Biochemist: The target is a cell wall biosynthesis glycosyltransferase from Salinibacter ruber, or possibly one domain of it.

Target sequence: MAKEARKSLLLSDARIEVIPNGLDPETFRLRDTEGISSAMEIPEDHRVILFLASSTRQRRKGFDLLDEALSELRAERTTLVSIGGESPEFHAPQPHVHLGSMKSDLLLSVFYSLADVFVIPSRQDNLPNTVLESMACGTPVVGFKTGGIPDMVRPGETGWLAEGEDVRELRNALESALEDDAERRRRGKRCRTVVENEYTLDVQAAGYEKLYGDLLRRQENY

The starting 64-residue minibinder: MSSEEIEKKIKEKLEKYGIDEEDREELFDELLHIFSYLGDEHTEEDLEELVEIFVKIFKERKKK

The predicted pose of the binder on its target:
């Protein structure tokens, strides 16, 4: 985050730039998911919420807040899909499919593409790559205004944000995302465009090249 | 991987996971169908993970 970079660069005329993480847009992209929901026994008329965490029992990742939000969710015909080392204890009434750990970027890309919404209910998260990965696959994000998530997710444009740990606002955001198909698809398309323009490895490399060029010009002028 | 290599690997993995012969035929067809829609070249590791995912789903379905 910019605060940490500022501490590292405490020189009198120090210049602080934010250069976002990059991803490979050929690895993470919208994939054909024909037949996958059927093979997972997800009804054709269900919307899919995707949740990822290496450990679903860590309070930092917020599965408990998601479970609570889903328990009173008013959007019908919804299935939760989760990826991670442990299957979470899920008490809400929606169907739940747990896929286990997943190392394959191809398969991750497929399941991001399958999902209608990627939810990241983290209490704390720095700059989570999962947000960029979901956006690259055209899947809009629902999350909390915590850590670096607000730097990546733009309410009204690429997803929905709730105040940190506010279960009711998280539930309302999920309902909004699930109930308005046209708006959800619009924000999903916008997610891909934002990633292509701002979050690729080529864009990251160009950002570093510009920064180094500016620094060299400053040295030459002195 | 060739189509024949994919089919052979799926069959080997299903047998390794202890899926009986009747169930193997159904699960094999589902897995092969899914692979036909991925569209991109995939590694052997991708295939192994996909098989593991759907074997797990299948076994949980049988417990119900």

How does it sit?

Structural biologist: All structures and binding effects here are computed, so they are informed guesses, not measurements. The binder's second helix meets target Asp32, Glu34 and Ile36. Its third covers target Ala39, Met40, Val97, Leu99, Met102 and Leu107, with polar links to Glu41, Lys103 and Ser104.

Biochemist: From here on, changed residues are the binder's, and those they touch are the target's. Loop residue His42 grazes Leu106, and third-helix Ile57 rests on Met40 and Val97. Could His42Ala with Ile57Val weaken the interaction?

Structural biologist: Unlikely; the prediction is stronger binding, making this the current lead. Both smaller residues keep those contacts, and binder Tyr37 gains a hydrogen bond to Glu34's backbone. Trimming may let the binder settle better, though neither change is isolated.

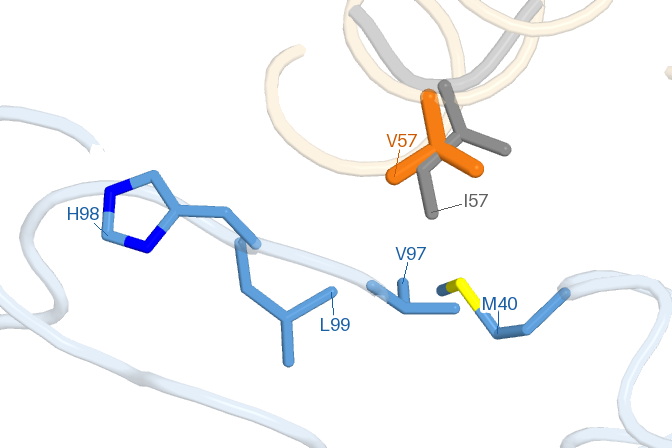
Ile57Val near target Met40 and Val97, with the old side chain gray, the new one orange and target residues blue. Each close-up shows one of several predicted models, with close polar atoms joined by dashes; some don't hold up in repeat predictions, and the text doesn't count them.

Biochemist: Second-helix Tyr37 lies along Asp32, Thr33 and Glu34, while terminal Lys64 has no steady partner. What would you expect from Tyr37Leu with Lys64Arg?

Structural biologist: Probably stronger binding, so both are carried forward. Leucine trades Glu34 for hydrophobic Ile36, while binder His33 bonds to Glu34's backbone and binder Leu38 gains Arg31 and Leu107. Arg64 stays free, suggesting that leucine's fit matters more.

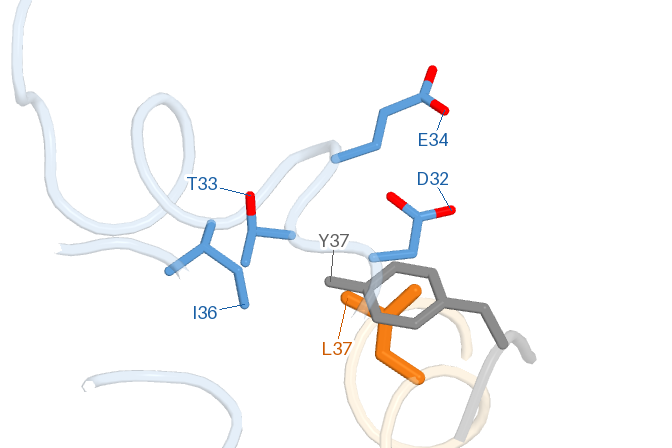
Tyr37Leu beside target Asp32, Thr33, Glu34 and Ile36.

Biochemist: Second-helix Leu38 covers Leu106 and Leu107, and third-helix Phe54 covers Ala39, Met40 and Phe111. Does Leu38Ala with Phe54Asp weaken binding?

Structural biologist: Yes, greatly, in the prediction. Alanine keeps only Leu106, and aspartate hardly reaches Ala39 or Met40. Losing hydrophobic cover in two places, with a new negative charge near target Glu41, could explain it.

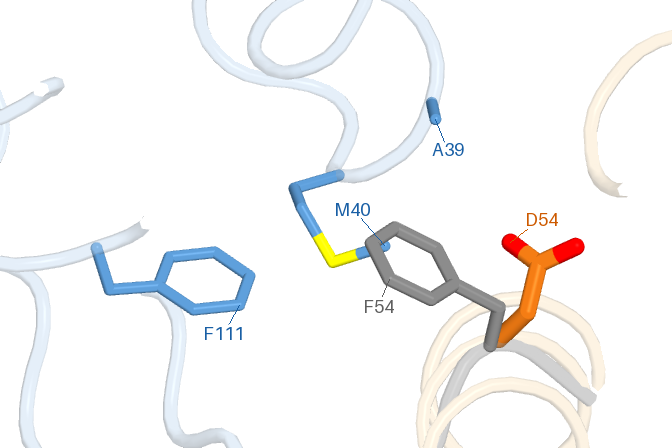
Phe54Asp beside target Ala39, Met40 and Phe111.

Biochemist: Second-helix His33 bonds to Glu34's backbone, and Leu37 touches Asp32, Thr33 and Ile36. If His33Phe and Leu37Lys were made, would binding suffer?

Structural biologist: No, it should hold steady, and the lead stays. Phenylalanine lies against Glu34 and Gly35, and lysine forms salt bridges with Asp32 and Glu34. These exposed charge pairs may merely offset the packing and hydrogen bonds lost.

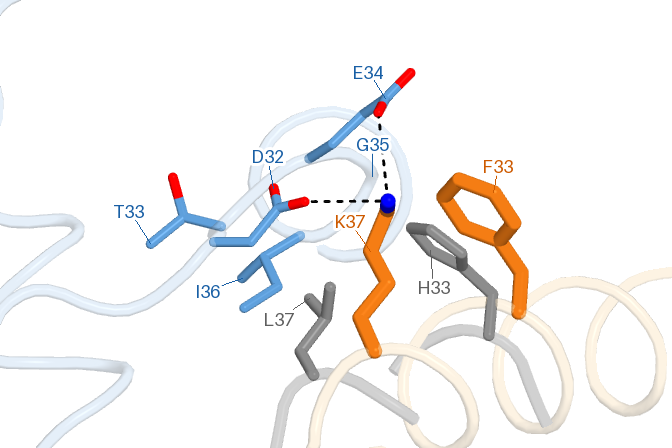
Leu37Lys and His33Phe along target Asp32 to Ile36.

Biochemist: The binder's loop residue Glu41 pairs with Arg31 and touches Leu106. Could Glu41Ala, with Leu38Met over Leu106 and Leu107, weaken the interaction?

Structural biologist: Unlikely; predicted binding stays similar. Methionine, also long and hydrophobic, keeps leucine's contacts. Alanine gives up the salt bridge, which therefore looks dispensable.

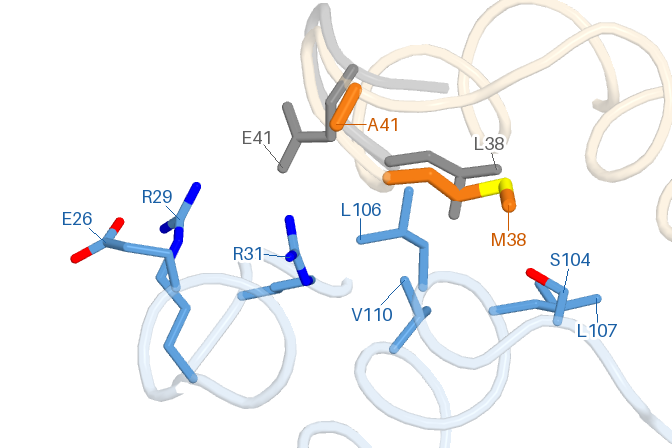
Leu38Met and Glu41Ala near target Arg31, Leu106 and Leu107.

Biochemist: Third-helix Asp46 hydrogen-bonds to Ser104. What should Asp46Arg do, together with Glu41Gln at that Arg31 salt bridge?

Structural biologist: Probably weaken binding severely. The binder adopts a different pose, with both new residues at the target's Glu41 and arginine also bonding to Ser38's backbone. Since alanine was tolerated at binder position 41, I suspect the bulky, positive arginine.

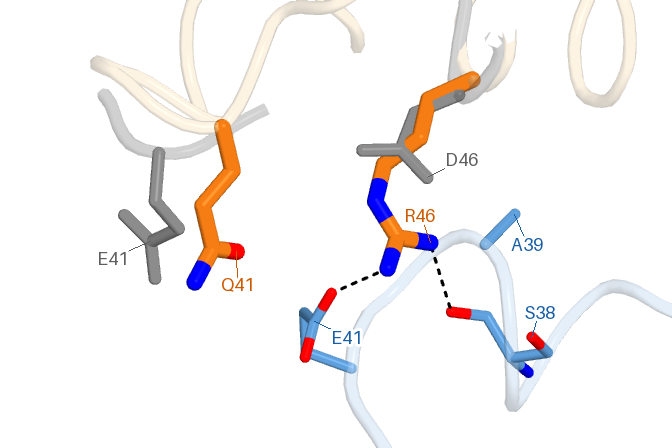
Asp46Arg and Glu41Gln near target Ser38, Ala39 and Glu41, with the lead overlaid on the variant's pose.

Biochemist: Take Leu38 on its two leucines and Asp46 at Ser104 again. Does Leu38Tyr with Asp46Ala weaken binding?

Structural biologist: The model says yes. Tyrosine bonds to Asp32's backbone and touches Leu106 and Val110, but leaves Leu107. Alanine only brushes Ser104 and the leucines. Either an awkward ring or an underfilled position 46 could be responsible.

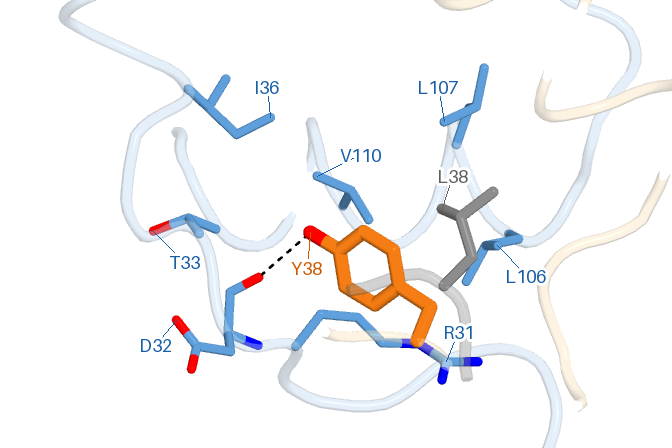
Leu38Tyr among target Asp32, Leu106, Leu107 and Val110.

Biochemist: On the second helix, Glu30 touches Ala39 and Phe35 has no steady partner; Phe54 still covers Ala39, Met40 and Phe111. Would binding suffer with Glu30Gln, Phe35Leu and Phe54Arg?

Structural biologist: No, it is expected to improve, and this becomes the current lead. Arginine lies on Ala39, bonds to its backbone and pairs with target Glu41. Gln30 keeps Ala39, and Leu35 makes no steady contact. Arginine is the likeliest contributor, though removing Glu30's charge near an acidic surface may help too.

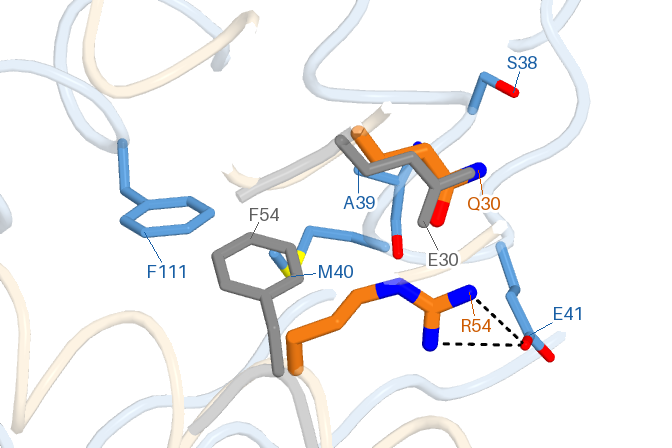
Phe54Arg and Glu30Gln near target Ser38, Ala39, Met40 and Glu41.

Biochemist: Asp46 now touches Leu106 as well as Ser104, and third-helix Phe58 skims target Glu41. Could Asp46Val with Phe58Tyr weaken the interaction?

Structural biologist: Unlikely; it should stay similar. Valine sits against Leu106 and Leu107, perhaps making up for the lost hydrogen bond. Tyrosine remains peripheral.

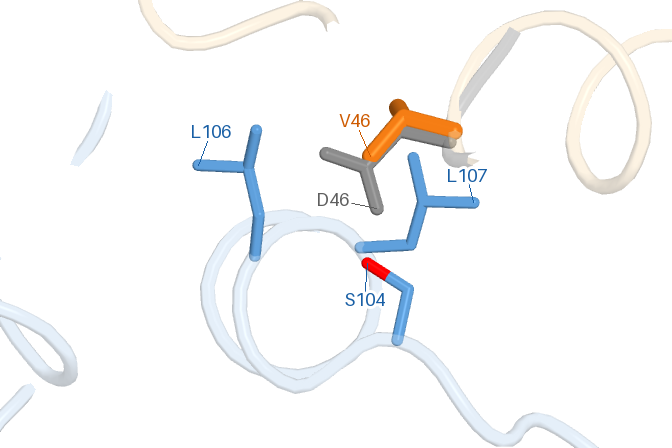
Asp46Val beside target Ser104, Leu106 and Leu107.

Biochemist: Third-helix Glu49 touches Met102 and Leu107 and bonds to the backbone of Lys103 and Ser104. Arg54 holds Ala39 and target Glu41. What do you expect from Glu49Leu with Arg54Glu?

Structural biologist: Probably weaker binding. Leucine keeps Met102 and Leu107, but its side chain cannot hydrogen-bond. Glu54 loses arginine's bonds and may be repelled by target Glu41. Both could contribute.

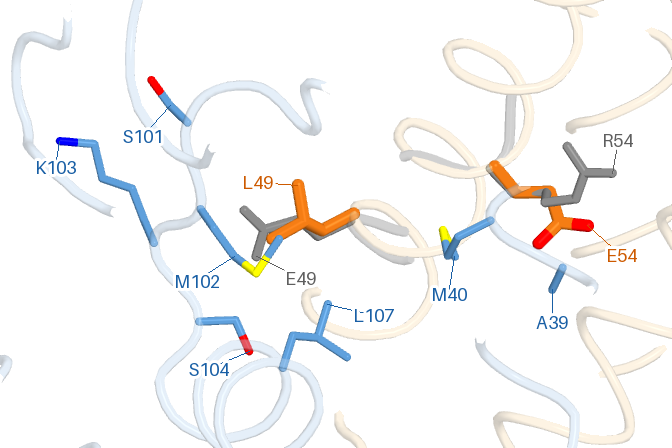
Glu49Leu and Arg54Glu near target Ala39, Met40 and Met102 to Ser104.

Biochemist: Neither second-helix Glu26 nor third-helix Glu60 has a steady partner. Does Glu26Lys with Glu60Gln weaken binding?

Structural biologist: No, predicted binding looks unaffected. Lys26 stays free. Gln60 bonds to His98's backbone, but binder Lys56 loses contact with His98, possibly an even trade.

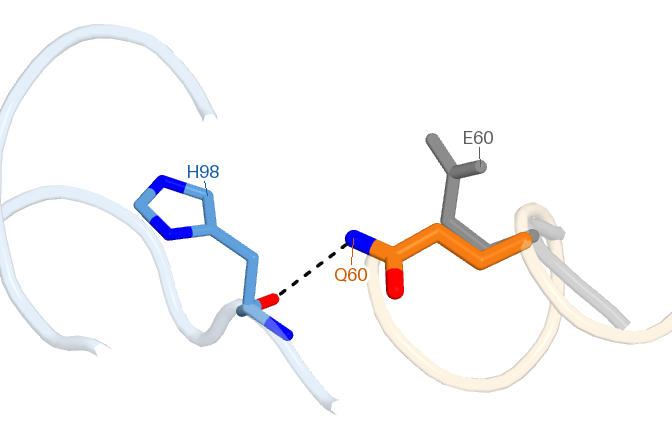
Glu60Gln beside target His98.

Biochemist: Leu37 touches Asp32, binder Glu41 pairs with Arg29 and Arg31, and third-helix Leu50 rests on Leu107. If Leu37Met, Glu41Tyr and Leu50Gln were made, would binding suffer?

Structural biologist: Yes, badly, by the prediction. The model cannot place this binder reliably, so there are no new contacts to interpret. Polar glutamine against Leu107 is one suspect among the three.

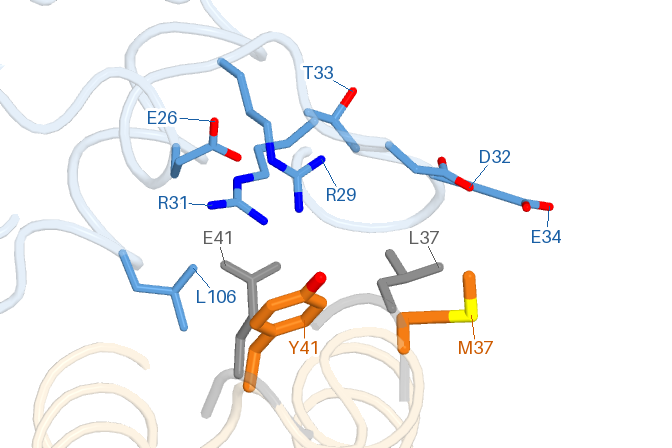
Leu37Met and Glu41Tyr near target Arg29, Arg31 and Asp32, with the variant overlaid on the lead's pose.

Biochemist: Gln30 touches Ala39, Leu37 touches Asp32, and Ala42 grazes Leu106. Could Gln30Met, Leu37Val and Ala42Gln together weaken the interaction?

Structural biologist: Yes, they likely weaken it. Met30 and Gln42 keep the old contacts, but valine touches Ile36 instead of Asp32, and binder Ile53 and Arg54 lose some packing. The shorter, branched valine may shift the helices, though the cause is unclear.

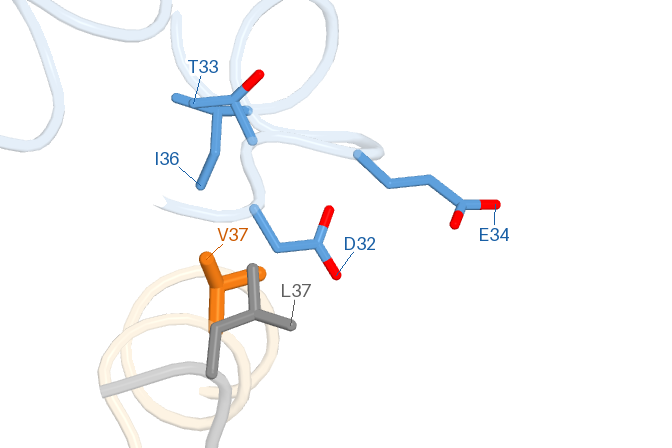
Leu37Val near target Asp32 and Ile36.

Biochemist: His33 bonds to Glu34's backbone, and Glu49 to that of Lys103 and Ser104. What should His33Tyr with Glu49Lys do to binding?

Structural biologist: Probably nothing. Tyrosine hydrogen-bonds to Glu34, while lysine keeps Leu107 and bonds to the backbone of Leu99 and Ser101. Position 49 may need a long polar side chain that reaches this loop, whichever its charge.

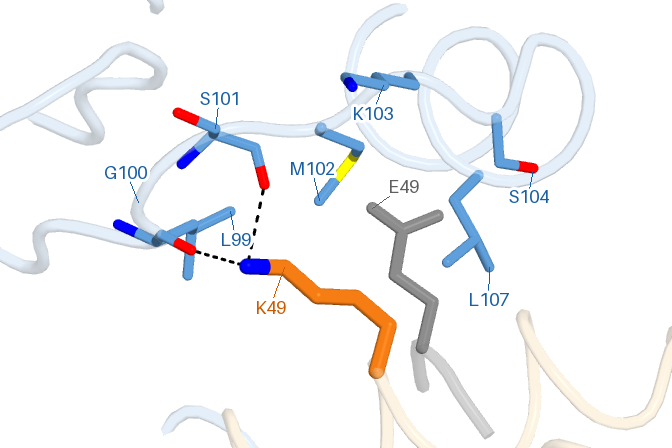
Glu49Lys along target Leu99 to Ser104.

Biochemist: First-helix Ile10 has no steady target contact. Does Ile10Val, with His33Phe at that Glu34 bond, weaken binding?

Structural biologist: No, it looks unaffected in the model. Val10 stays out of the interface, and phenylalanine's packing on Glu34 and Gly35 apparently substitutes for the hydrogen bond.

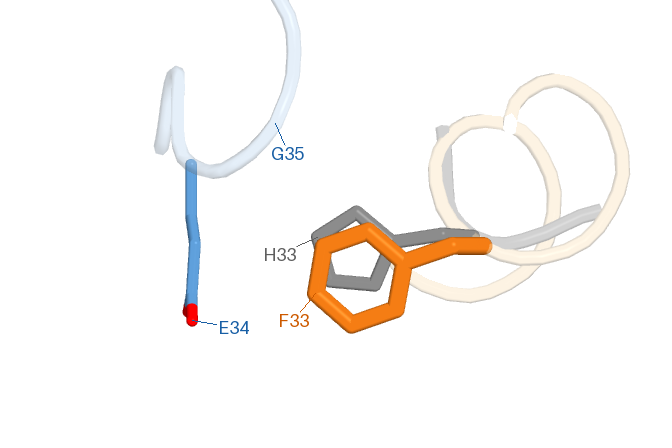
His33Phe beside target Glu34 and Gly35.

Biochemist: Loop residue Gly18, like Glu60, lacks a steady partner. Would binding suffer with Gly18Asp and Glu60Gln?

Structural biologist: No, it is predicted to hold steady. Asp18 stays free, and Gln60 again gains His98 as binder Lys56 loses it. That extra hydrogen bond seems to add little.

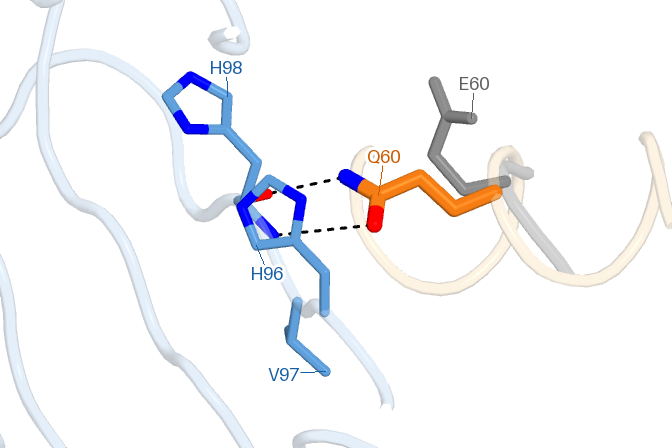
Glu60Gln near target His96, Val97 and His98.

Biochemist: Glu49 holds Lys103 and Ser104, Leu50 covers Leu107, and Arg54 holds Ala39 and target Glu41. Could Glu49Ile, Leu50Thr and Arg54Leu weaken the interaction?

Structural biologist: Yes, the predicted loss is large. Isoleucine touches Ser104 and Leu107 and leucine touches Ala39, but their predecessors' polar bonds vanish, and threonine scarcely reaches Leu107. Loosening three third-helix anchors together plausibly explains it.

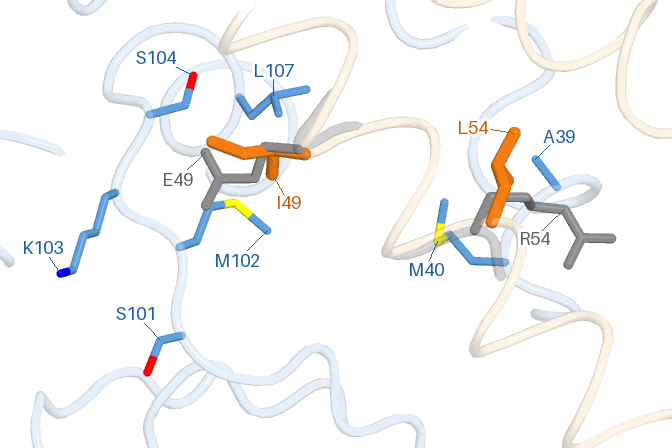
Glu49Ile and Arg54Leu near target Ala39, Ser104 and Leu107.

Biochemist: Third-helix Glu45 has no steady partner, and His33 bonds to Glu34. What would you expect from His33Phe with Glu45Asp?

Structural biologist: Probably no difference in binding. Phenylalanine again lies on Glu34 and Gly35, and Asp45 stays free. Position 33 seems to accept several kinds of ring.

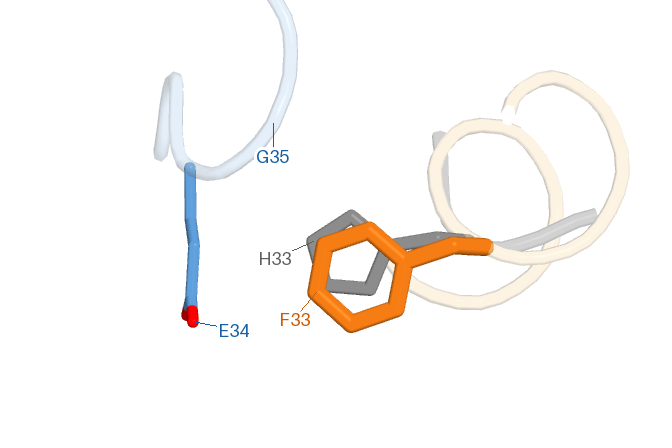
His33Phe against target Glu34 and Gly35.

Biochemist: Which design comes out best overall?

Structural biologist: The one carrying Glu30Gln, Phe35Leu, Tyr37Leu, His42Ala, Phe54Arg, Ile57Val and Lys64Arg. It is predicted to bind far better than the start, with a confidently modelled interface.

Its sequence: MSSEEIEKKIKEKLEKYGIDEEDREELFDQLLHILSLLGDEATEEDLEELVEIRVKVFKERKKR

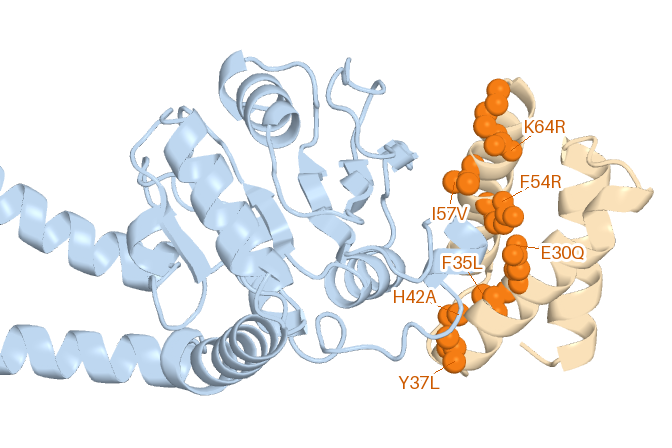
The final complex, with the target pale blue, the binder pale orange and side chains that differ from the start as orange spheres.

Biochemist: So what does this target want from a binder?

Structural biologist: The predictions favor hydrophobic cover edged with polar anchors, though most changes came in groups, so individual roles are inferred. Over target Leu106 and Leu107, they favor leucine or methionine at binder position 38, leucine at 50, and aspartate or valine at 46. Binder Ile53 and Val57 cover target Met40, with Ile53 also reaching Leu99 and Met102. Position 49 suits glutamate or lysine bonding to the target's loop backbone, and 54 suits arginine, which joins binder Arg61 at target Glu41. Leucine or lysine works at 37, and a ring at 33.

They argue against acids at 54, arginine at 46, polar residues at 50, purely hydrophobic ones at 49, valine at 37, and alanine or tyrosine at 38. Extra polar contacts at the rim are expected to bring little.